Designing a minibinder against an RRM domain-containing protein

The target is an RRM domain-containing protein from Pentapetalae.

Target sequence: MFDADLAIDCLLQEQAEKPVDGGPCSTLFIANLGPNCTEDELKQALSQYPGFNMLILRAKSGMPVAFADFEEIEQANKVMEELQGSLLPSSDRGGMHIEYARSKMRKR

Starting binder: NEDEGIEVEVDPGVDQTLRWNARQFAAEGLGDLPRSYYKKFLKDNFDDYSDDEIDKFLIVFMQKLRRYKRLKKRILNNQ

The predicted pose of the binder on its target:
């Protein structure tokens, strides 16, 4: 029994053109964050993994997204694999959506 | 539409964010709000960018939003 809204959301992800990105990247794009997501709760989840370097969170619009940088692609891969769909305390519409960033994060 | 066919270059990270935002607006049934609503959303979300840059982001966002709205309609009609 399919909830039409859930089915639409899944199919939008799958049937939207796959982004033409550069493939695996050591920076992750993290989306589907709750509107009250904080830098601290993301850092708490990410700092458990080796190579976590830096986080930028864009959270002012009510649809937060983040970019998380790692030292090695394999470290980012492990995080993506393990945290895909995971819930944060602030999650209110399902778990994190994680994909490779389209470009490596630059140090400020 | 006025945004259709306009080619605008934006930073890859911004493009990725605009794609996600547009997807969520379409999926949640919020794809028919006034253009000014989306501009305010982008100004708030990208408060470290100039108004000229926000206008470029808005063009790209509206293009992506139109694509997701069409995809959603196609999915619904496939039932």
């Amino acid at each position: 029994m399919f909830d039409a809204d859930l089915a639409i959301d899944c199919l939008l992800q799958e049937q939207a053109e796959k982004p033409v990105d550069g493939g695996p990247c050591s920076t992750l794009f993290i989306a589907n964050l709750g509107p009250n997501c904080t830098e601290d709760e993301l850092k708490q989840a990410l700092s458990q993994y080796p190579g976590f370097n830096m986080l930028i969170l864009r959270a002012k619009s009510g649809m937060p997204v983040a970019f998380a940088d790692f030292e090695e692609i394999e470290q980012a891969n492990k995080v993506m694999e393990e945290l895909q769909g995971s819930l944060l305390p602030s999650s209110d519409r399902g778990g994190m959506h994680i994909e490779y960033a389209r470009s490596k994060m630059r140090k400020r | 539409n006025e945004d259709e066919g306009i080619e605008v270059e934006v930073d890859p990270g911004v493009d990725q964010t605009l794609r996600w935002n547009a997807r969520q607006f379409a999926a949640e049934g919020l794809g028919d709000l006034p253009r000014s609503y989306y501009k305010k959303f982008l100004k708030d979300n990208f408060d470290d960018y100039s108004d000229d840059e926000i206008d470029k982001f808005l063009i790209v966002f509206m293009q992506k939003l139109r694509r997701y709205k069409r995809l959603k309609k196609r999915i619904l009609n496939n039932q």

All structures and changes in binding described here are computed, not measured.

1. Would I regret ordering arginine 19 to glutamine, arginine 23 to leucine and tyrosine 49 to tryptophan? Binder Arg19 and Arg23 form salt bridges with target Glu99 and Asp9, respectively, while Tyr49 grazes target Arg58. Prediction: Probably; modelled binding gets far worse. No reliable pose emerges, perhaps because neutral side chains cannot keep either salt bridge.

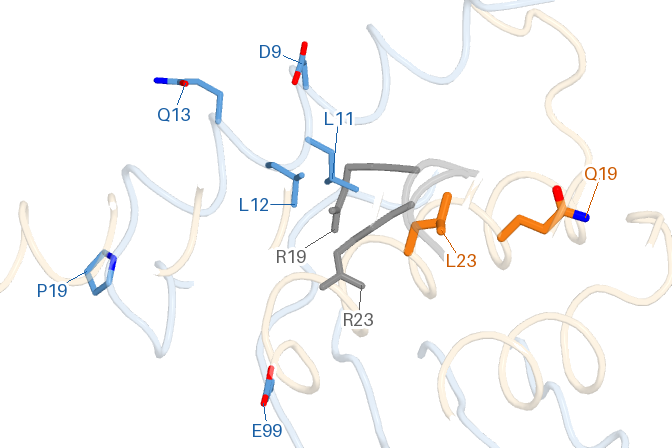
Arginine 23 to leucine and arginine 19 to glutamine near target Asp9 and Glu99, with old side chains gray, new ones orange and target residues blue. In every panel, a dashed line is a polar contact in that particular model; the discussion ignores those that don't recur across predictions.

2. True or false: phenylalanine 46 to tryptophan with leucine 76 to isoleucine would cost predicted binding. The old residues rest against target Arg58 and Ile8, respectively. Prediction: True, computed binding is lost. Both contacts persist, but binder Arg19 and Asp48 lose their salt bridges, so the larger ring may disturb its loop.

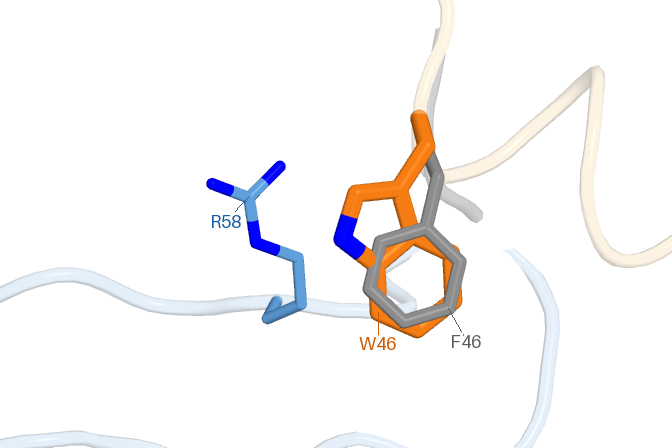
Phenylalanine 46 to tryptophan beside target Arg58.

3. Does a mutant with phenylalanine 25 to valine, phenylalanine 41 to histidine and phenylalanine 46 to glutamate gain or lose predicted affinity? Between them, these rings cover target Met63, Ser61 and Arg58. Prediction: It loses a great deal of modelled affinity. Its placement becomes uncertain, plausibly because so much hydrophobic surface goes at once.

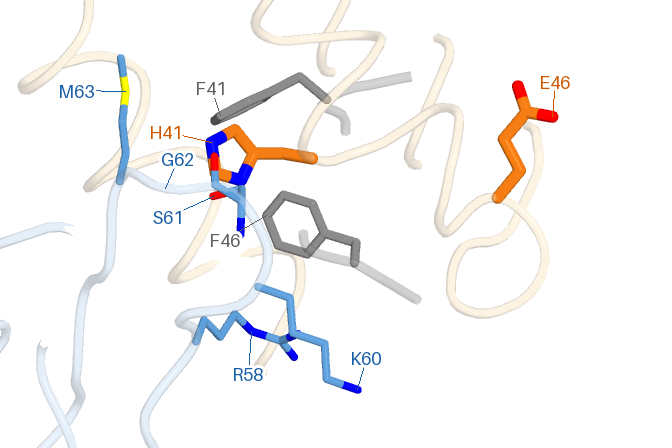
Phenylalanine 41 to histidine and phenylalanine 46 to glutamate, overlaid on the earlier pose near target Arg58, Ser61 and Met63.

4. Is predicted binding preserved, improved or reduced following glycine 13 to asparagine and leucine 71 to isoleucine? Binder Gly13 hardly reaches target Phe67, and Leu71 lies against target Leu12 and Gln15. Prediction: Improved, and this mutant becomes the working design. Asn13 meets target Phe67 and Ser103 and hydrogen-bonds to the backbone of Arg102 and Ser103, while Ile71 adds target Ala16. The amide's new bonds may help, though neither replacement is tested alone.

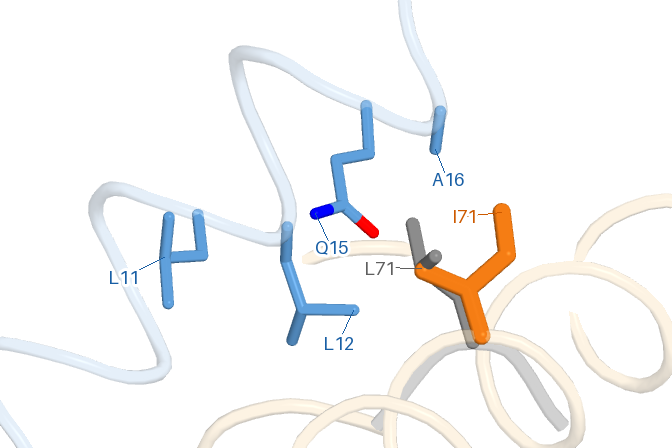
Leucine 71 to isoleucine among target Leu11, Leu12, Gln15 and Ala16.

5. Is alanine 26 to valine with tyrosine 49 to tryptophan an order I'd regret? Binder Ala26, in the first helix, has no steady target contact, and Tyr49, in a loop, brushes target Arg58. Prediction: Probably; expected binding falls sharply. Val26 only skims target Leu12 and Trp49 still brushes Arg58, so the contacts leave the drop unexplained.

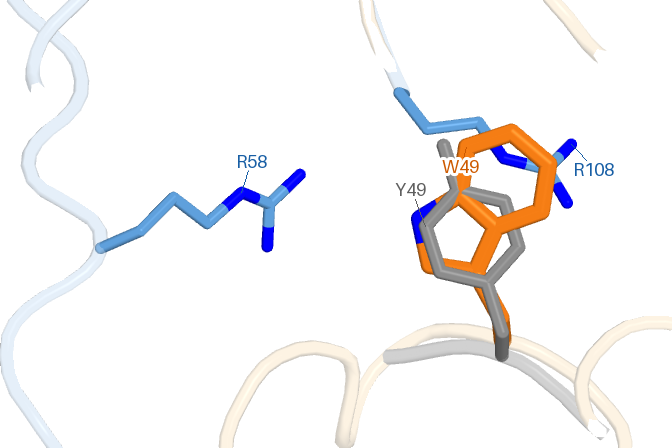
Tyrosine 49 to tryptophan near target Arg58 and Arg108.

6. True or false: glutamine 16 to methionine, phenylalanine 25 to tyrosine and phenylalanine 46 to leucine would weaken predicted binding. Binder Gln16 sits against target Phe29 and hydrogen-bonds to Glu99 and nearby backbone; the two rings touch target Met63 and Arg58. Prediction: False; computed binding is about the same, and the working design stays. Met16 loses the hydrogen bonds but fills the same site, and Tyr25 and Leu46 keep their partners, suggesting that preserved packing is enough here.

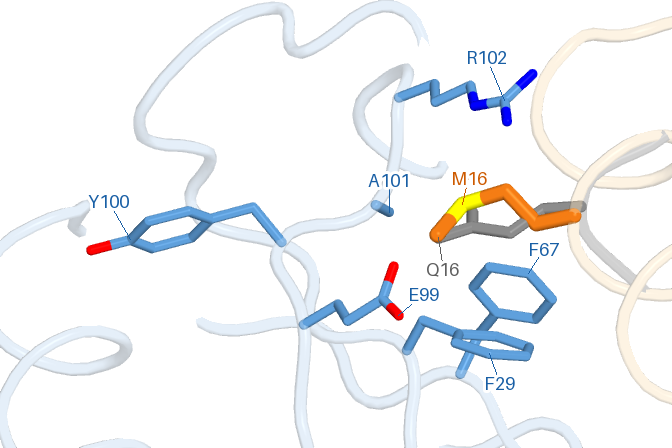
Glutamine 16 to methionine among target Phe29, Glu99, Ala101 and Arg102.

7. Does predicted affinity rise or fall with alanine 26 to phenylalanine and alanine 27 to methionine? Binder Ala26 lacks a steady partner, and Ala27 lightly touches target Asp9 and Leu12. Prediction: It falls steeply, with no dependable modelled complex. This stretch of helix may lack room for bulky side chains.

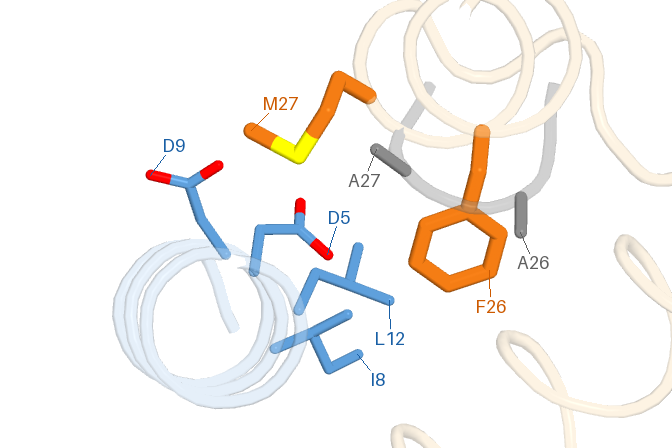
Alanine 27 to methionine and alanine 26 to phenylalanine near target Asp5, Ile8, Asp9 and Leu12.

8. Is predicted binding preserved, improved or reduced following proline 12 to aspartate, arginine 23 to isoleucine and phenylalanine 25 to leucine? Binder Pro12 touches target Arg102 and Ser103, Arg23 bonds to target Asp9 and Gln13, and Phe25 meets target Met63. Prediction: Greatly reduced. The binder cannot be placed with confidence, and losing the salt bridge to Asp9 is one possible cause.

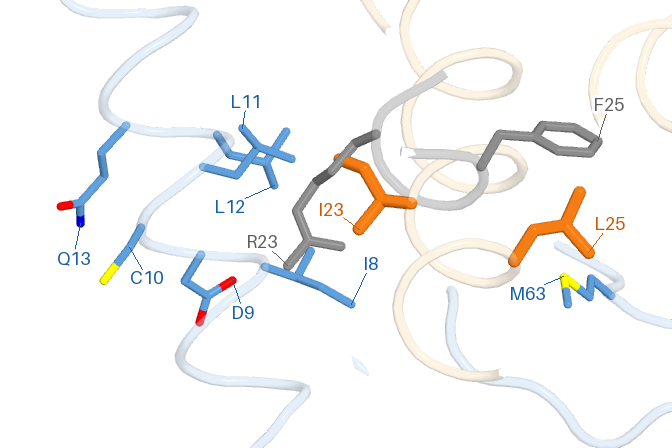
Arginine 23 to isoleucine and phenylalanine 25 to leucine near target Asp9, Gln13 and Met63.

9. Would I regret ordering arginine 23 to glutamate, phenylalanine 41 to histidine and lysine 72 to isoleucine? Binder Arg23 pairs with target Asp9, Phe41 covers target Ser61 and Met63, and Lys72 lies along target Ile8 and Leu12. Prediction: Probably; computed binding is much worse. No trustworthy pose results. Glutamate may repel Asp9, though the other replacements could contribute.

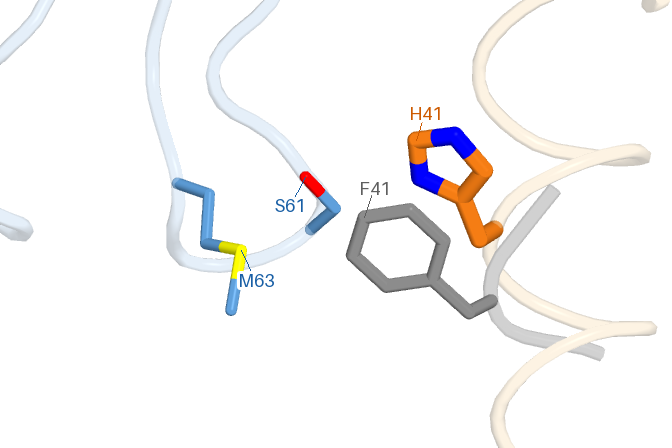
Phenylalanine 41 to histidine, overlaid on the earlier pose beside target Ser61 and Met63.

10. True or false: asparagine 21 to arginine, alanine 27 to asparagine and arginine 74 to methionine would cost predicted binding. Binder Asn21 grazes target Met63, Ala27 grazes target Asp9 and Leu12, and Arg74 hydrogen-bonds to target Gln15. Prediction: False; modelled binding is roughly retained, and the working design is unchanged. Arg21 leans on target Met63 and bonds to the backbone there and at Arg58, while Asn27 skims target Ile8 and Met74 loses steady contact. Gains and losses may cancel.

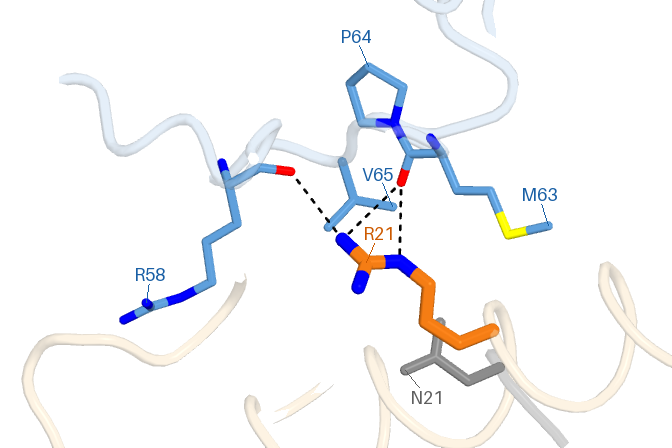
Asparagine 21 to arginine near target Arg58, Met63 and Val65.

11. Does a mutant with asparagine 13 to valine, phenylalanine 41 to alanine and aspartate 48 to methionine gain or lose predicted affinity? Binder Asn13 bonds to the target backbone at Arg102 and Ser103, Phe41 covers target Ser61 and Met63, and Asp48 pairs with target Arg58. Prediction: It loses much of its expected affinity. Val13 keeps the packing without the hydrogen bonds, Ala41 no longer reaches Met63, and Met48 cannot form a salt bridge. Any of these losses could matter.

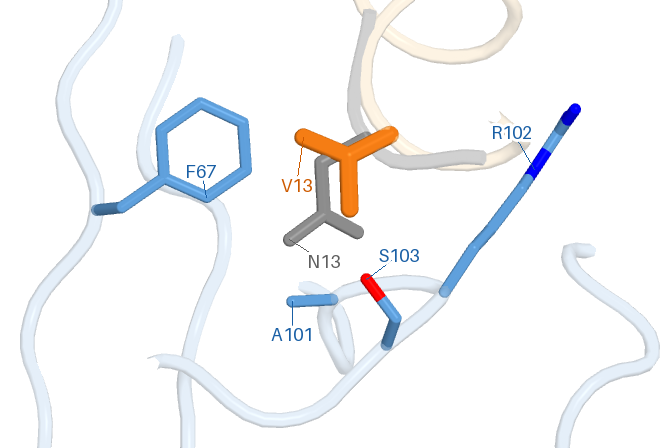
Asparagine 13 to valine beside target Phe67, Arg102 and Ser103.

12. Is predicted binding preserved, improved or reduced following aspartate 15 to tyrosine and alanine 26 to tryptophan? Binder Asp15 forms a salt bridge with target Arg102; Ala26 has no regular target contact. Prediction: Sharply reduced, with no reliable pose. Either the missing charge or crowding at binder position 26 could explain it.

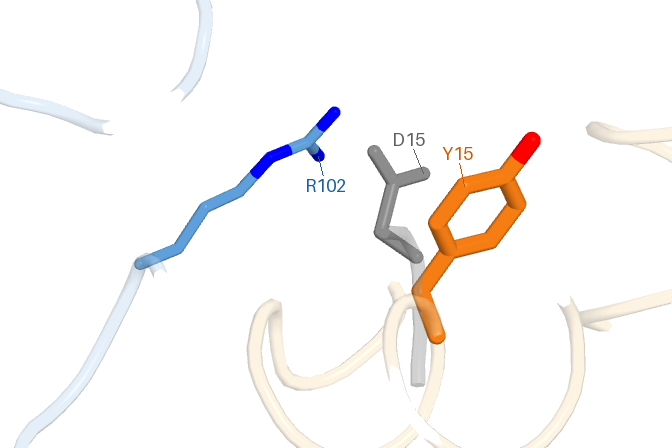
Aspartate 15 to tyrosine, overlaid on the earlier pose beside target Arg102.

13. Would I regret ordering tryptophan 20 to tyrosine, asparagine 21 to isoleucine and asparagine 45 to methionine? Binder Trp20 covers target Phe29, Ala31, Asn32, Val65 and His97, Asn21 grazes target Met63, and Asn45 bonds to target Arg58 and Ser61. Prediction: No, computed binding improves, and all three replacements enter the working design. Tyr20 keeps target Phe29, Ala31 and Val65 and hydrogen-bonds to the Asn32 backbone. Ile21 settles against target Met63, and Met45 against Arg58 and Ser61. Added nonpolar packing and the new bond may share the credit.

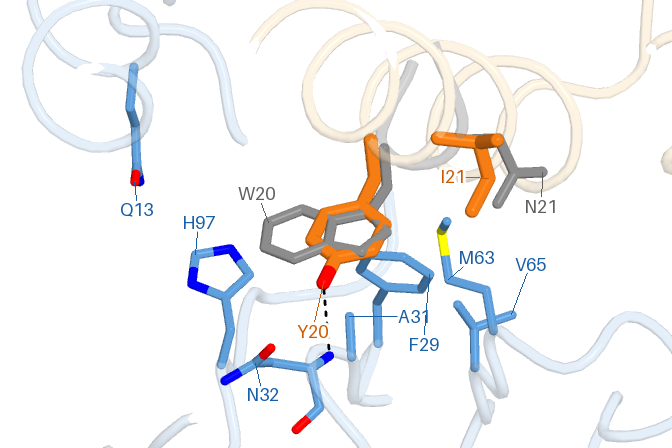
Tryptophan 20 to tyrosine and asparagine 21 to isoleucine near target Phe29, Asn32, Met63 and Val65.

14. True or false: arginine 19 to tyrosine, aspartate 44 to asparagine and arginine 67 to leucine would weaken predicted binding. Binder Arg19 now sits near the like-charged target Arg102, Asp44 touches target Lys60 and Ser61, and Arg67 brushes target Ala16. Prediction: True, much modelled binding is lost. Tyr19 bonds to target Asp9, Asn44 to the target Lys60 backbone, and Leu67 meets target Leu12. However, binder Tyr20 and Arg23 lose some packing, suggesting a less well seated first helix.

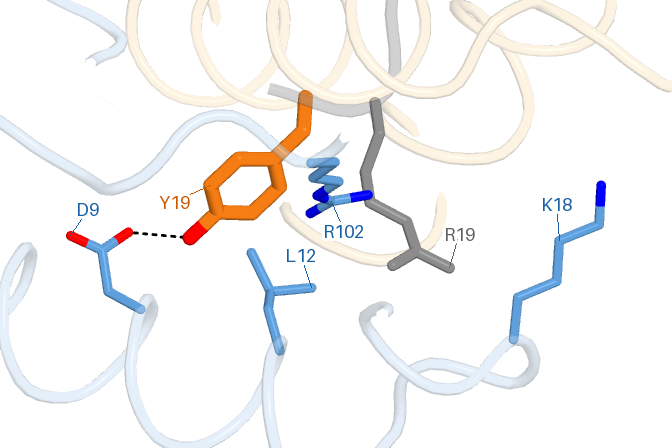
Arginine 19 to tyrosine near target Asp9, Leu12 and Arg102.

15. Does predicted affinity rise or fall with glutamine 16 to asparagine and arginine 67 to isoleucine? Binder Gln16 touches target Phe29 and the stretch from Glu99 to Arg102, while Arg67 just reaches target Ala16. Prediction: It falls far below that of the working design, and the modelled pose is uncertain. Since methionine is tolerated at position 16, asparagine may be too short, although both mutants lacking Arg67 also fare badly.

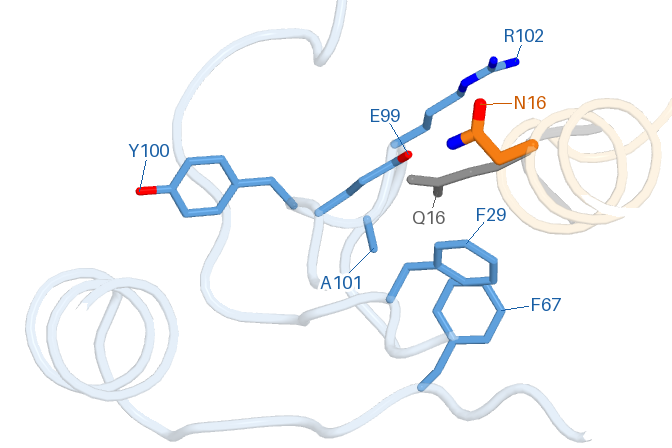
Glutamine 16 to asparagine, overlaid on the earlier pose near target Phe29, Glu99 and Arg102.

16. Is predicted binding preserved, improved or reduced following glutamate 28 to glutamine, phenylalanine 41 to tryptophan and aspartate 44 to serine? Binder Glu28 pairs with target Arg93, Phe41 covers target Ser61 and Met63, and Asp44 touches target Lys60 and Ser61. Prediction: Roughly preserved, and the replacements are not carried forward. Gln28 meets target Asp5, Trp41 keeps the ring's packing, and both Trp41 and Ser44 hydrogen-bond to target Ser61, perhaps offsetting the lost salt bridge.

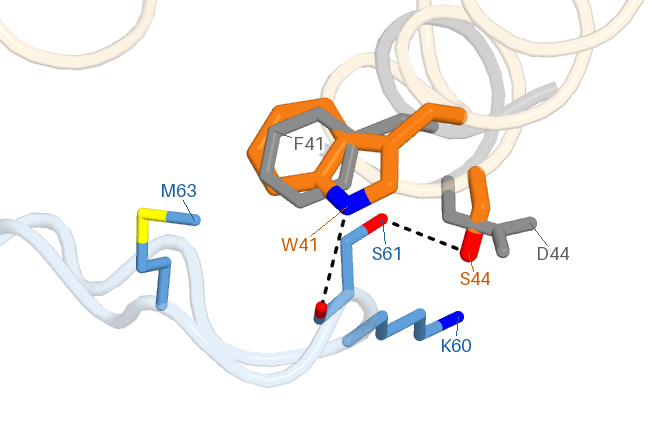
Phenylalanine 41 to tryptophan and aspartate 44 to serine beside target Lys60, Ser61 and Met63.

The best design overall is mutant 13, which also carries the replacements of mutant 4 and is predicted to bind far better than the starting binder.

Final binder: NEDEGIEVEVDPNVDQTLRYIARQFAAEGLGDLPRSYYKKFLKDMFDDYSDDEIDKFLIVFMQKLRRYKRIKKRILNNQ

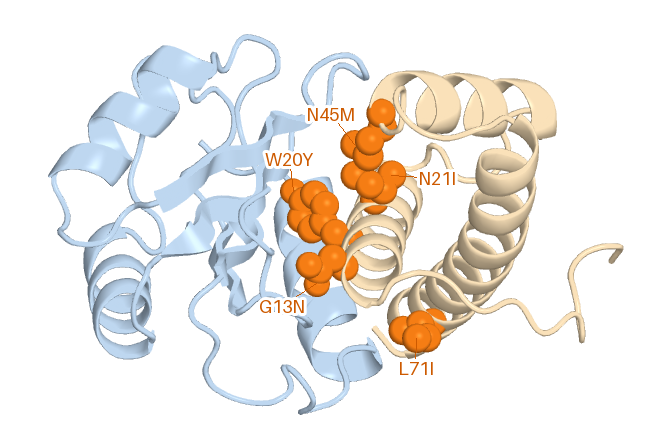
The final complex, with the target pale blue, the binder pale orange and side chains that differ from the start as orange spheres.

The predictions favor an interface built around the binder's first helix, though every replacement is judged alongside others. They favor an amide at position 13 to bond with the target backbone, a long side chain such as glutamine or methionine at 16, and an aromatic ring at 20 over target Phe29, Ala31 and Val65. Around target Met63, they favor isoleucine at binder position 21 and large hydrophobic rings at 25 and 41. Binder Met45 and phenylalanine or leucine at 46 suit target Arg58, while binder Tyr68, Ile71, Lys72 and Ile75 line the target helix from Ile8 to Ala16.

The predictions also favor keeping the charge pairs of binder Asp15, Arg23 and Asp48 with target Arg102, Asp9 and Arg58, respectively. In the binder, they argue against enlarging Ala26, shortening Gln16, shrinking Phe25 or Phe41, and replacing Arg19, Arg23 or, less clearly, Tyr49 and Arg67.